# Editing a minibinder against ribosomal protein bL21

The target was large ribosomal subunit protein bL21 from Actinomycetota.

Target sequence: MYAVIKTGGKQSRVAQGQQLEVELLGRDIGDEVSFTPLLLVDGDTVVAAPTDLAGASVSARVLGESKGVKVRGFTYKNKSNQRKHWGHRQHYSTIEITSISTGS

Starting binder sequence: DLAEFAKLSREEQLVSTLMLIRKSIKEIMMDTMNIIRMIESGESKEDVDQATLDLEVAIYRKIGMVEDNLRIINQ

Co-folded model of the target and the binder:
């Protein structure tokens, strides 16, 4: 059985026990987070109707943060001639899928 | 909104569901053609796989929305 979740604008197939990197969540290590799945697939059975998914959930635990490829960016500030250019590193949260519930 | 859909007349429910189906078919066709263009233009396997997953999910969810409407119509 797997679910599809959407995090940071990206859809991912996930299964129980799977680890994945997602857009930074701002959560502490060990925190539990949950997602409402977009889709559940169990063998030949697909659950996609909104009413069938309403009770479903995907639970995950935050394992930590990781830093991705450095993304260069800048911020224009006021006229005081303080134009700033910073290297901005894309931050990710690493999560582990702890359960997928159909809610039935 | 299924609550508002449930308040419609039977005829209105049928027409609304047919319009949803027509719109869904058009959107699926457009997304399919976009994936074909991505492949023909040599976009990365990762990008093509992501667009394919997004389309697969969209198809199932559109079918699911129609199923919810039909459950109300058949009550």
């Amino acid at each position: 059985m797997y679910a599809v979740i959407k995090t940071g604008g990206k859809q991912s197939r996930v299964a129980q026990g799977q680890q994945l990197e997602v857009e930074l969540l701002g959560r502490d290590i060990g925190d539990e987070v949950s997602f409402t799945p977009l889709l559940l697939v169990d063998g030949d059975t697909v659950v996609a109707a909104p009413t069938d998914l309403a009770g479903a959930s995907v639970s995950a635990r935050v394992l930590g943060e990781s830093k991705g490829v450095k993304v260069r960016g800048f911020t224009y500030k006021n006229k005081s001639n303080q134009r700033k250019h910073w290297g901005h590193r894309q931050h990710y949260s690493t999560i582990e899928i702890t359960s997928i519930s159909t809610g039935s | 909104d299924l609550a508002e859909f449930a308040k419609l007349s039977r005829e209105e429910q049928l027409v609304s569901t047919l319009m949803l189906i027509r719109k869904s078919i058009k959107e699926i066709m457009m997304d399919t053609m976009n994936i074909i263009r991505m492949i023909e233009s040599g976009e990365s396997k990762e990008d093509v796989d992501q667009a394919t997953l997004d389309l697969e999910v969209a198809i199932y969810r559109k079918i699911g929305m129609v199923e919810d409407n039909l459950r109300i119509i058949n009550q």

All structures and binding changes described here were computed, not measured in the lab.

## 1. Glu67 to Leu

The starting binder served as the first template, meaning the best design so far. Its Glu67, on helix 3, only grazed target Ala49 and was changed to Leu. For this edit, predicted binding to the target was higher.

Leu67 also only grazed Ala49, and binder Arg71 lost a hydrogen bond to target Thr51, so the contacts did not explain the gain. Leu67 was carried forward.

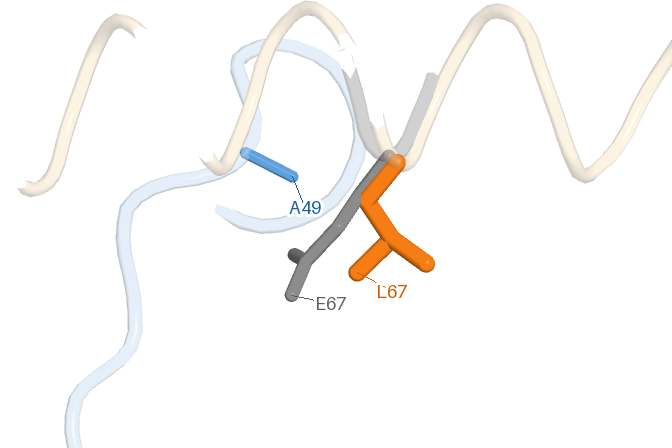
Glu67 to Leu beside target Ala49, with the old side chain gray, the new one orange and target residues blue. These views use one predicted model apiece and draw its polar contacts as dashes; the text counts only contacts that most of the models share.

## 2. Leu53 to Pro

Binder Leu53, on helix 3, rested against target Gln11 and Arg13 and was changed to Pro. Put simply, the edit was predicted to make the binder stick far less tightly.

Pro53 reached only Arg13. Although new contacts formed nearby, binder Gln50 lost its hold on target Lys10 and Gln11, and binder Glu56 lost its salt bridge to Arg13. Proline lacks a backbone amide hydrogen and probably distorted the helix. The template kept Leu53.

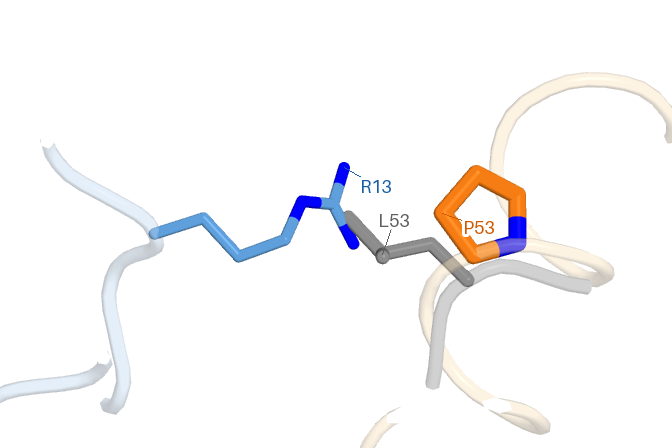
Leu53 to Pro near target Arg13, with the old binder laid onto the new pose.

## 3. Arg61 to Tyr and Gly64 to Phe

Two helix 3 residues became aromatic. Binder Arg61 had lain against target Leu38 and hydrogen-bonded to its backbone, while Gly64 had skimmed target Ala48, Ala49 and Pro50. Relative to the template, modelled binding deteriorated sharply.

The binder could not be placed reliably on the target. Losing the arginine's bond or crowding the space beside the glycine could each have been responsible. Neither edit was kept.

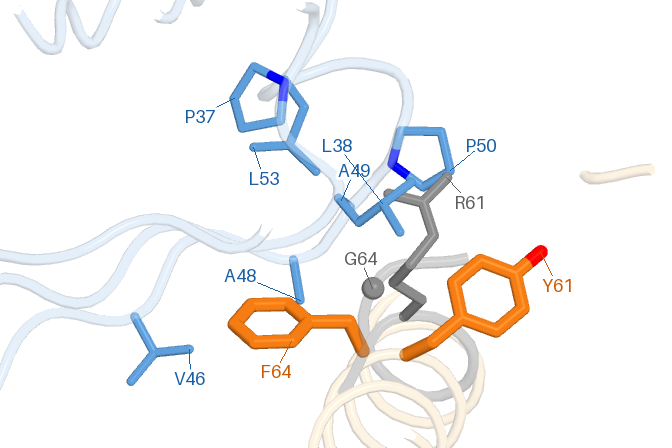
Arg61 to Tyr and Gly64 to Phe near target Leu38, Ala48, Ala49 and Pro50.

## 4. Glu56 to Tyr

Binder Glu56, on helix 3, formed a salt bridge with Arg13 on a target strand. With Tyr in its place, predicted binding was much lower.

Tyr56 merely brushed target Tyr2. A neutral ring could not replace the charge pair, and a new hydrogen bond from binder Asp54 to target Gln11 apparently did not compensate. Glu56 stayed.

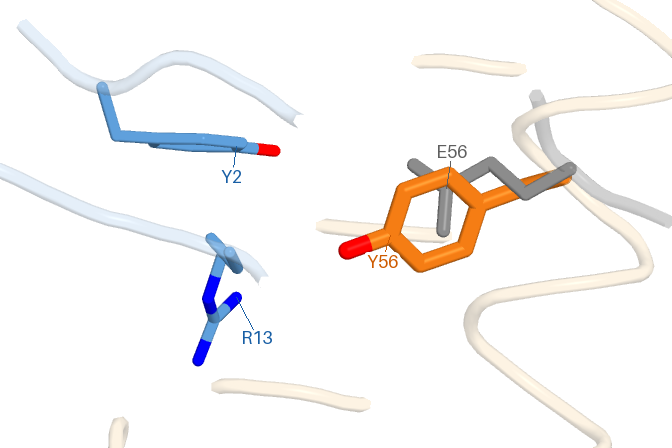
Glu56 to Tyr beside target Tyr2 and Arg13.

## 5. Arg71 to Pro

Binder Arg71, near the end of helix 3, made a salt bridge with target Asp52 and was changed to Pro. The resulting design was expected to hold the target far less tightly.

Pro71 had no lasting contact with the target. The missing charge pair was a likely cause, perhaps compounded by strain in the helix. The edit was dropped.

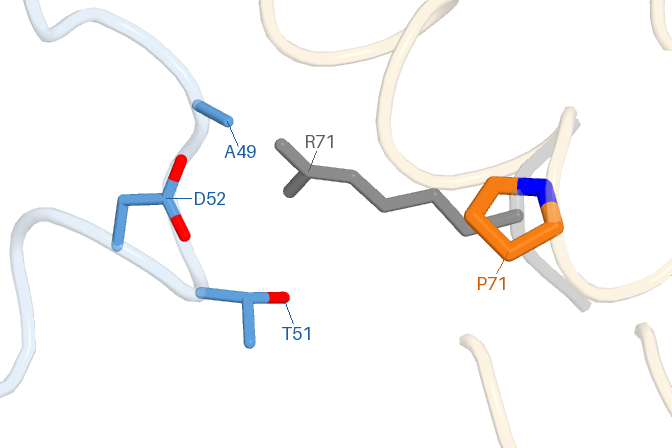
Arg71 to Pro near target Ala49, Thr51 and Asp52.

## 6. Leu53 to Val

Val replaced binder Leu53, which lay against target Gln11 and Arg13. Compared with the template, computed binding deteriorated greatly.

No dependable pose emerged, so the new contacts were unknown. Valine is also hydrophobic, but its shorter, beta-branched side chain may have reached the target strand poorly and suited the helix less. The template was unchanged.

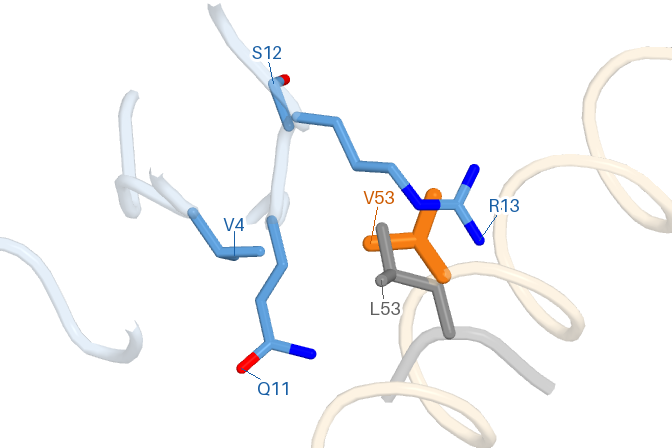
Leu53 to Val among target Val4, Gln11, Ser12 and Arg13.

## 7. Val57 to Tyr and Arg71 to Val

Binder Val57, on helix 3, nestled among target Val4, Gln11 and Leu38, and Arg71 paired with target Asp52. For Tyr and Val at these respective positions, predicted binding was far lower.

The binder's placement was uncertain. Tyrosine may have overfilled a small hydrophobic site while valine removed a salt bridge, but the effects could not be separated. Both edits were discarded.

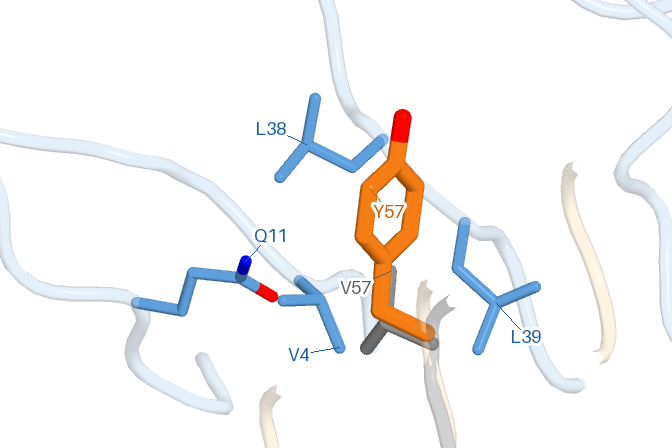
Val57 to Tyr, laid onto the earlier design's pose, among target Val4, Gln11, Leu38 and Leu39.

## 8. Asp54 to Ser and Glu56 to Gln

This design neutralized two acids on helix 3: Asp54, which lightly touched target Gln11, and Glu56, the partner of target Arg13. In short, the binder was predicted to stick less tightly.

Ser54 remained marginal, Gln56 made a hydrogen bond to Arg13 in place of the salt bridge, and binder Val57 lost contact with Gln11. This suggested that charge mattered at position 56, though Ser54 may have contributed. Neither edit was retained.

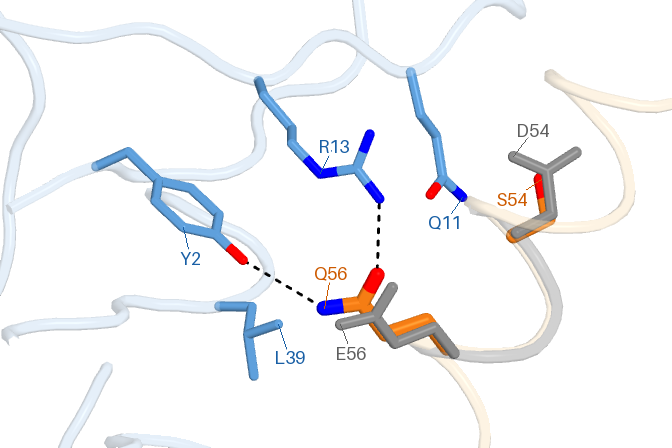
Asp54 to Ser and Glu56 to Gln near target Tyr2, Gln11, Arg13 and Leu39.

## 9. Arg71 to Gln

Binder Arg71, the partner of target Asp52, became Gln. Against the template, modelled binding fell steeply.

Gln71 found no stable contact. Because glutamine is comfortable in helices, the result pointed to arginine's charge and reach as the features that mattered. Arg71 stayed.

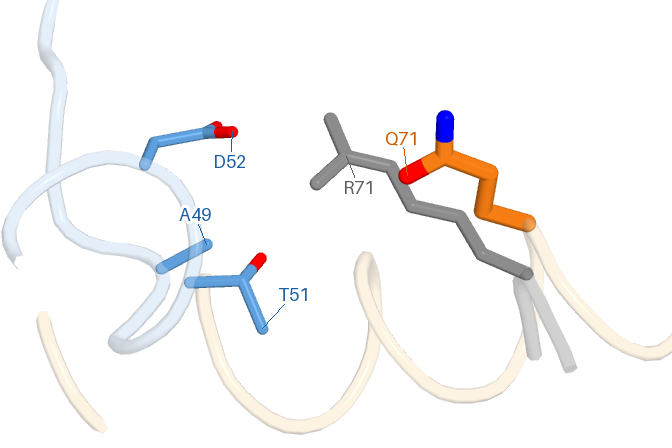
Arg71 to Gln near target Ala49, Thr51 and Asp52.

## 10. Leu53 to Tyr and Arg61 to Glu

Tyr replaced binder Leu53, beside target Gln11 and Arg13, and Glu replaced Arg61, which bonded to the backbone of target Leu38. For this pair, computed binding was much lower.

The design had no reliable bound arrangement. Charged glutamate cannot donate a hydrogen bond as arginine does, and tyrosine may have been too bulky; either could have caused the loss. The template stood.

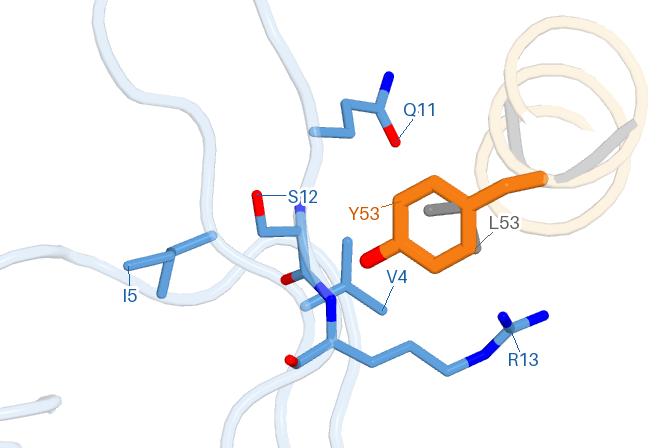
Leu53 to Tyr, laid onto the earlier design's pose, near target Val4, Gln11, Ser12 and Arg13.

## 11. Leu53 to Ala and Arg71 to Glu

Binder Leu53, against target Gln11 and Arg13, was trimmed to Ala, and Arg71, opposite target Asp52, became Glu. Together, the edits were predicted to loosen the binder's grip greatly.

Ala53 scarcely reached Gln11, and Glu71 made no persistent contact. Binder Gln50 and Val57 lost their packing with target Lys10 and Leu38, respectively, although Asp54 gained a hydrogen bond to Gln11. Reduced packing and an acid near Asp52 were both plausible penalties. Neither edit was kept.

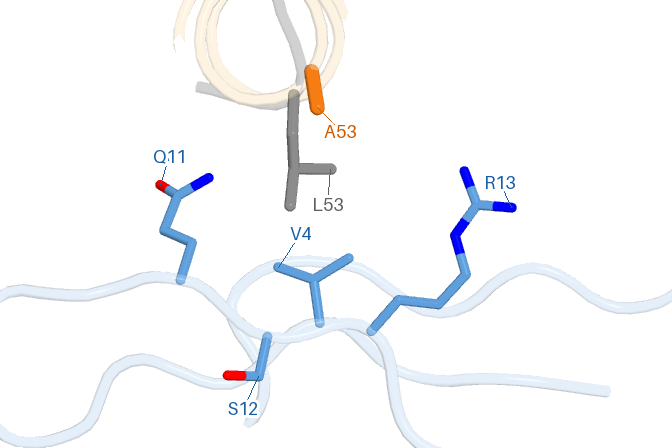
Leu53 to Ala among target Val4, Gln11, Ser12 and Arg13.

## 12. Asp54 to Phe and Met65 to Leu

On helix 3, Phe replaced Asp54, which grazed target Gln11, and Leu replaced Met65, which leaned on target Pro50. Relative to the template, predicted binding deteriorated.

Both positions kept their contacts, and binder Glu46 even gained a salt bridge to target Lys10, so the contacts left the decline unexplained. The edits were dropped.

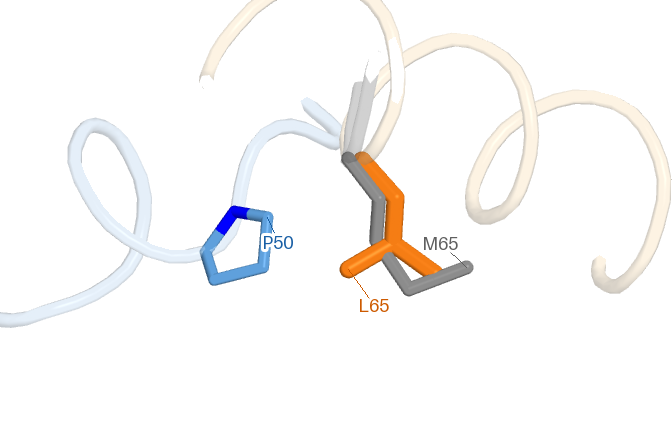
Met65 to Leu beside target Pro50.

## 13. Met65 to Arg

Binder Met65, resting on target Pro50, was changed to Arg. For this edit, modelled binding was roughly steady.

Arg65 still lay against Pro50, probably because its long aliphatic stem could stand in for methionine. Without a clear gain, the template kept Met65.

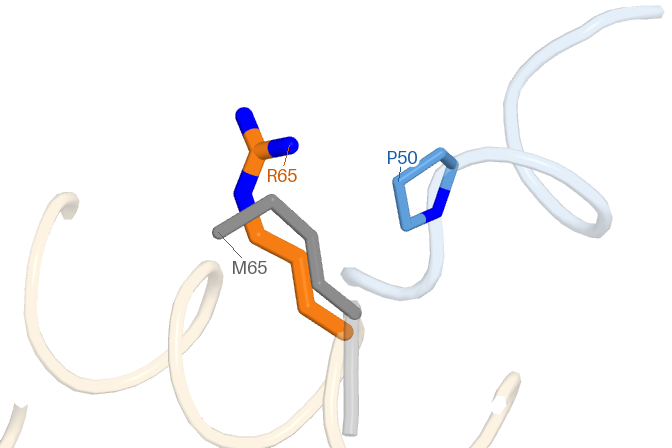
Met65 to Arg beside target Pro50.

## 14. Glu56 to Arg

Arg replaced binder Glu56, the salt-bridge partner of target Arg13. Put simply, this design was expected to stick far less tightly.

Arg56 placed a positive charge close to Arg13, and binder Leu53 came away from target Gln11 and Arg13, while Asp54 gained a hydrogen bond to Gln11. Repulsion probably disturbed the neighboring packing. Glu56 was retained.

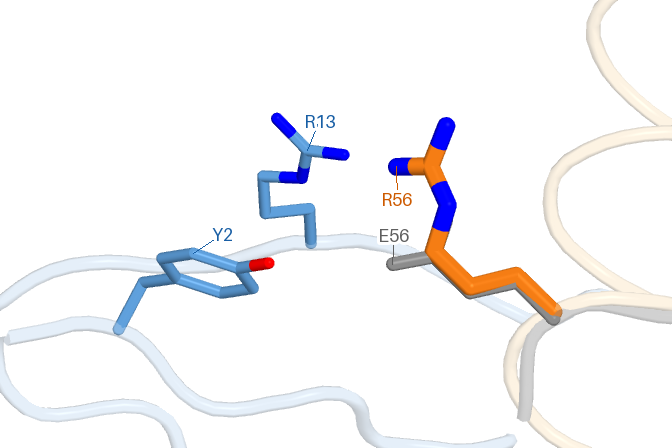
Glu56 to Arg beside target Tyr2 and Arg13.

## 15. Met29 to Arg and Tyr60 to Trp

Binder Met29, on helix 2 and without regular target contact, became Arg. Tyr60, on helix 3 against target Leu39 and Val46, became Trp. Relative to the template, predicted binding improved.

Trp60 covered the same two residues, and Arg29 made no lasting contact. The larger ring may have fitted this hydrophobic patch better, but neither edit was tested alone. Both entered the template.

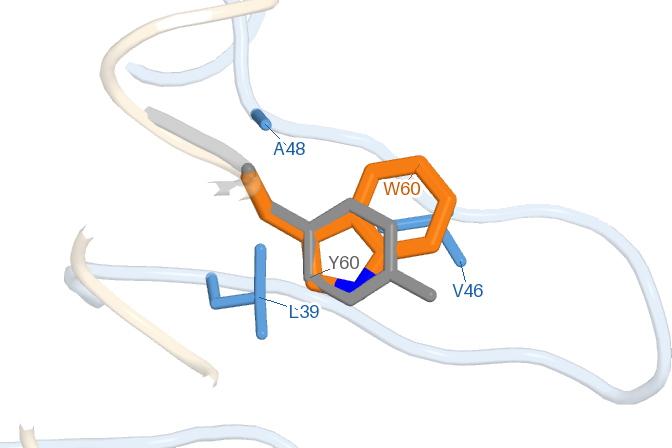
Tyr60 to Trp near target Leu39, Val46 and Ala48.

## 16. Leu53 to His

In the new template, binder Leu53 lay along target Gln11, Ser12 and Arg13. With His there, computed binding was lower.

His53 touched and hydrogen-bonded to Arg13 but gave up the other two residues, and binder Val57 lost contact with target Gln11 and Leu38. The polar bond apparently did not repay the loss of leucine's broader packing. Leu53 stayed.

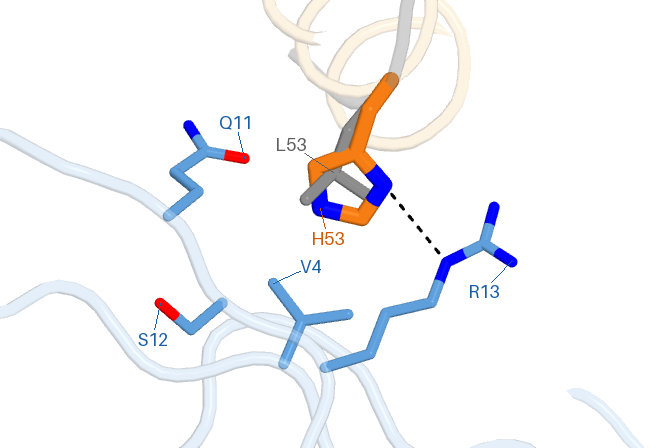
Leu53 to His among target Val4, Gln11, Ser12 and Arg13.

## 17. Arg61 to Leu and Gly64 to Ala

Leu replaced binder Arg61, which held target Leu38, and Ala replaced Gly64, which skimmed target Ala48 through Pro50. The edits were predicted to make the binder cling much less tightly.

Leu61 met Pro50 instead of Leu38, and Ala64 pressed against Ala48 and Ala49. Binder Met65 lost Pro50, and Asp68 lost its hydrogen bonds to target Thr51, although Asp54 and Glu56 gained bonds elsewhere. The missing backbone bond, the added methyl group or both may have shifted the helix. Neither edit was kept.

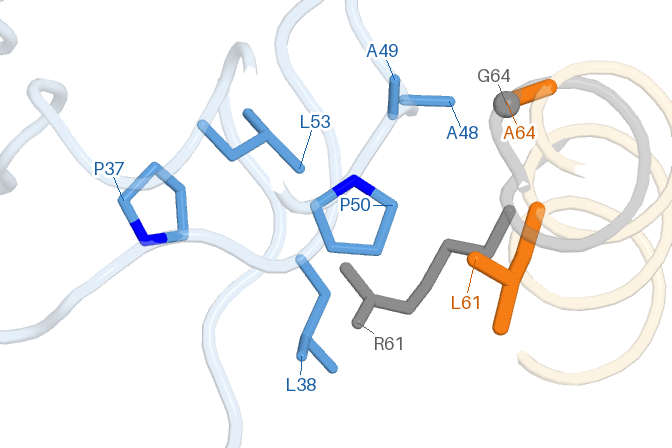
Arg61 to Leu and Gly64 to Ala near target Leu38, Ala48, Ala49 and Pro50.

## 18. Leu14 to Ile and Asp54 to Glu

Binder Leu14, on helix 2 with no consistent target contact, became Ile, and Asp54, just within reach of target Gln11, became Glu. Compared with the template, modelled binding improved.

Glu54 now lay firmly against Gln11, which binder Val57 ceased to touch, and Ile14 remained outside the interface. Glutamate's extra methylene plausibly supplied useful reach, though an indirect effect of Ile14 could not be excluded. Both edits were carried forward.

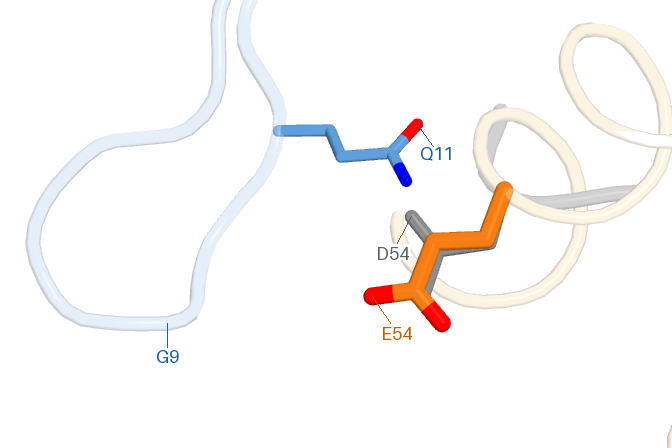
Asp54 to Glu near target Gly9 and Gln11.

## 19. Glu54 to Asp and Trp60 to Tyr

Binder Glu54, against target Gln11, and Trp60, against target Leu39 and Val46, returned to their starting identities. For these reversions, predicted binding was lower.

Asp54 again only brushed Gln11, binder Val57 regained that contact, and Tyr60 kept the hydrophobic partners. Since Ile14 and Arg29 were still present, at least one of Glu54 and Trp60 appeared to help. The template kept both.

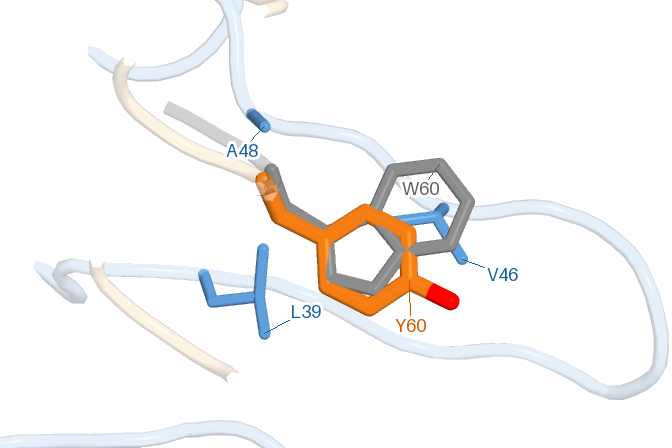
Trp60 to Tyr near target Leu39, Val46 and Ala48.

## The resulting binder and the target's preferences

Design 18 was the best overall, with a confidently modelled interface and far better predicted binding than the start. It carried Leu14 to Ile, Met29 to Arg, Asp54 to Glu, Tyr60 to Trp and Glu67 to Leu.

Final binder sequence: DLAEFAKLSREEQIVSTLMLIRKSIKEIRMDTMNIIRMIESGESKEDVDQATLELEVAIWRKIGMVLDNLRIINQ

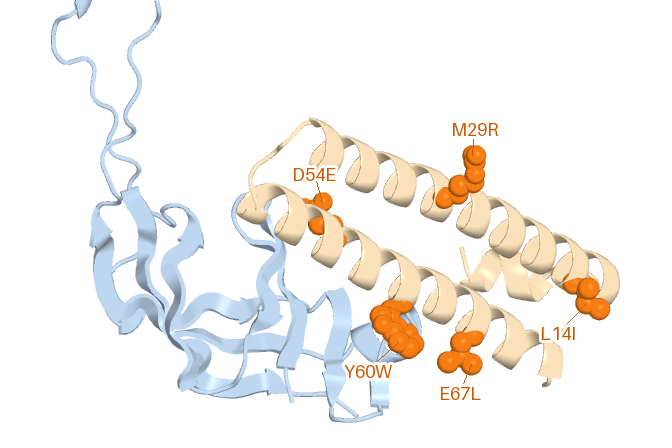
The whole final complex, with the target pale blue, the binder pale orange and side chains that differ from the start as orange spheres.

The predictions favored an interface carried by binder helix 3, with complementary charges at two sites: Glu56 for target Arg13, and Arg71 for target Asp52. They favored Leu53 along target Gln11 to Arg13, and a compact Val57 against target Val4, Leu38 and Leu39. The longer Glu54 beside target Gln11 and the larger Trp60 over target Leu39 and Val46 were supported as a pair. Leu67 helped for reasons the contacts did not reveal, and position 65 accepted either Met or Arg against target Pro50.

Binder Gln50, Arg61 and Asp68 supplied hydrogen bonds to the target backbone at Gln11, Leu38 and Thr51, respectively, although Gln50 and Asp68 were never edited.

The predictions disfavored removing or reversing either paired charge, putting proline at the helix positions tried, and exchanging Leu53 for shorter or polar residues. Designs that enlarged Val57 or Gly64, or replaced Arg61, also fared badly, though those edits were only tried alongside others.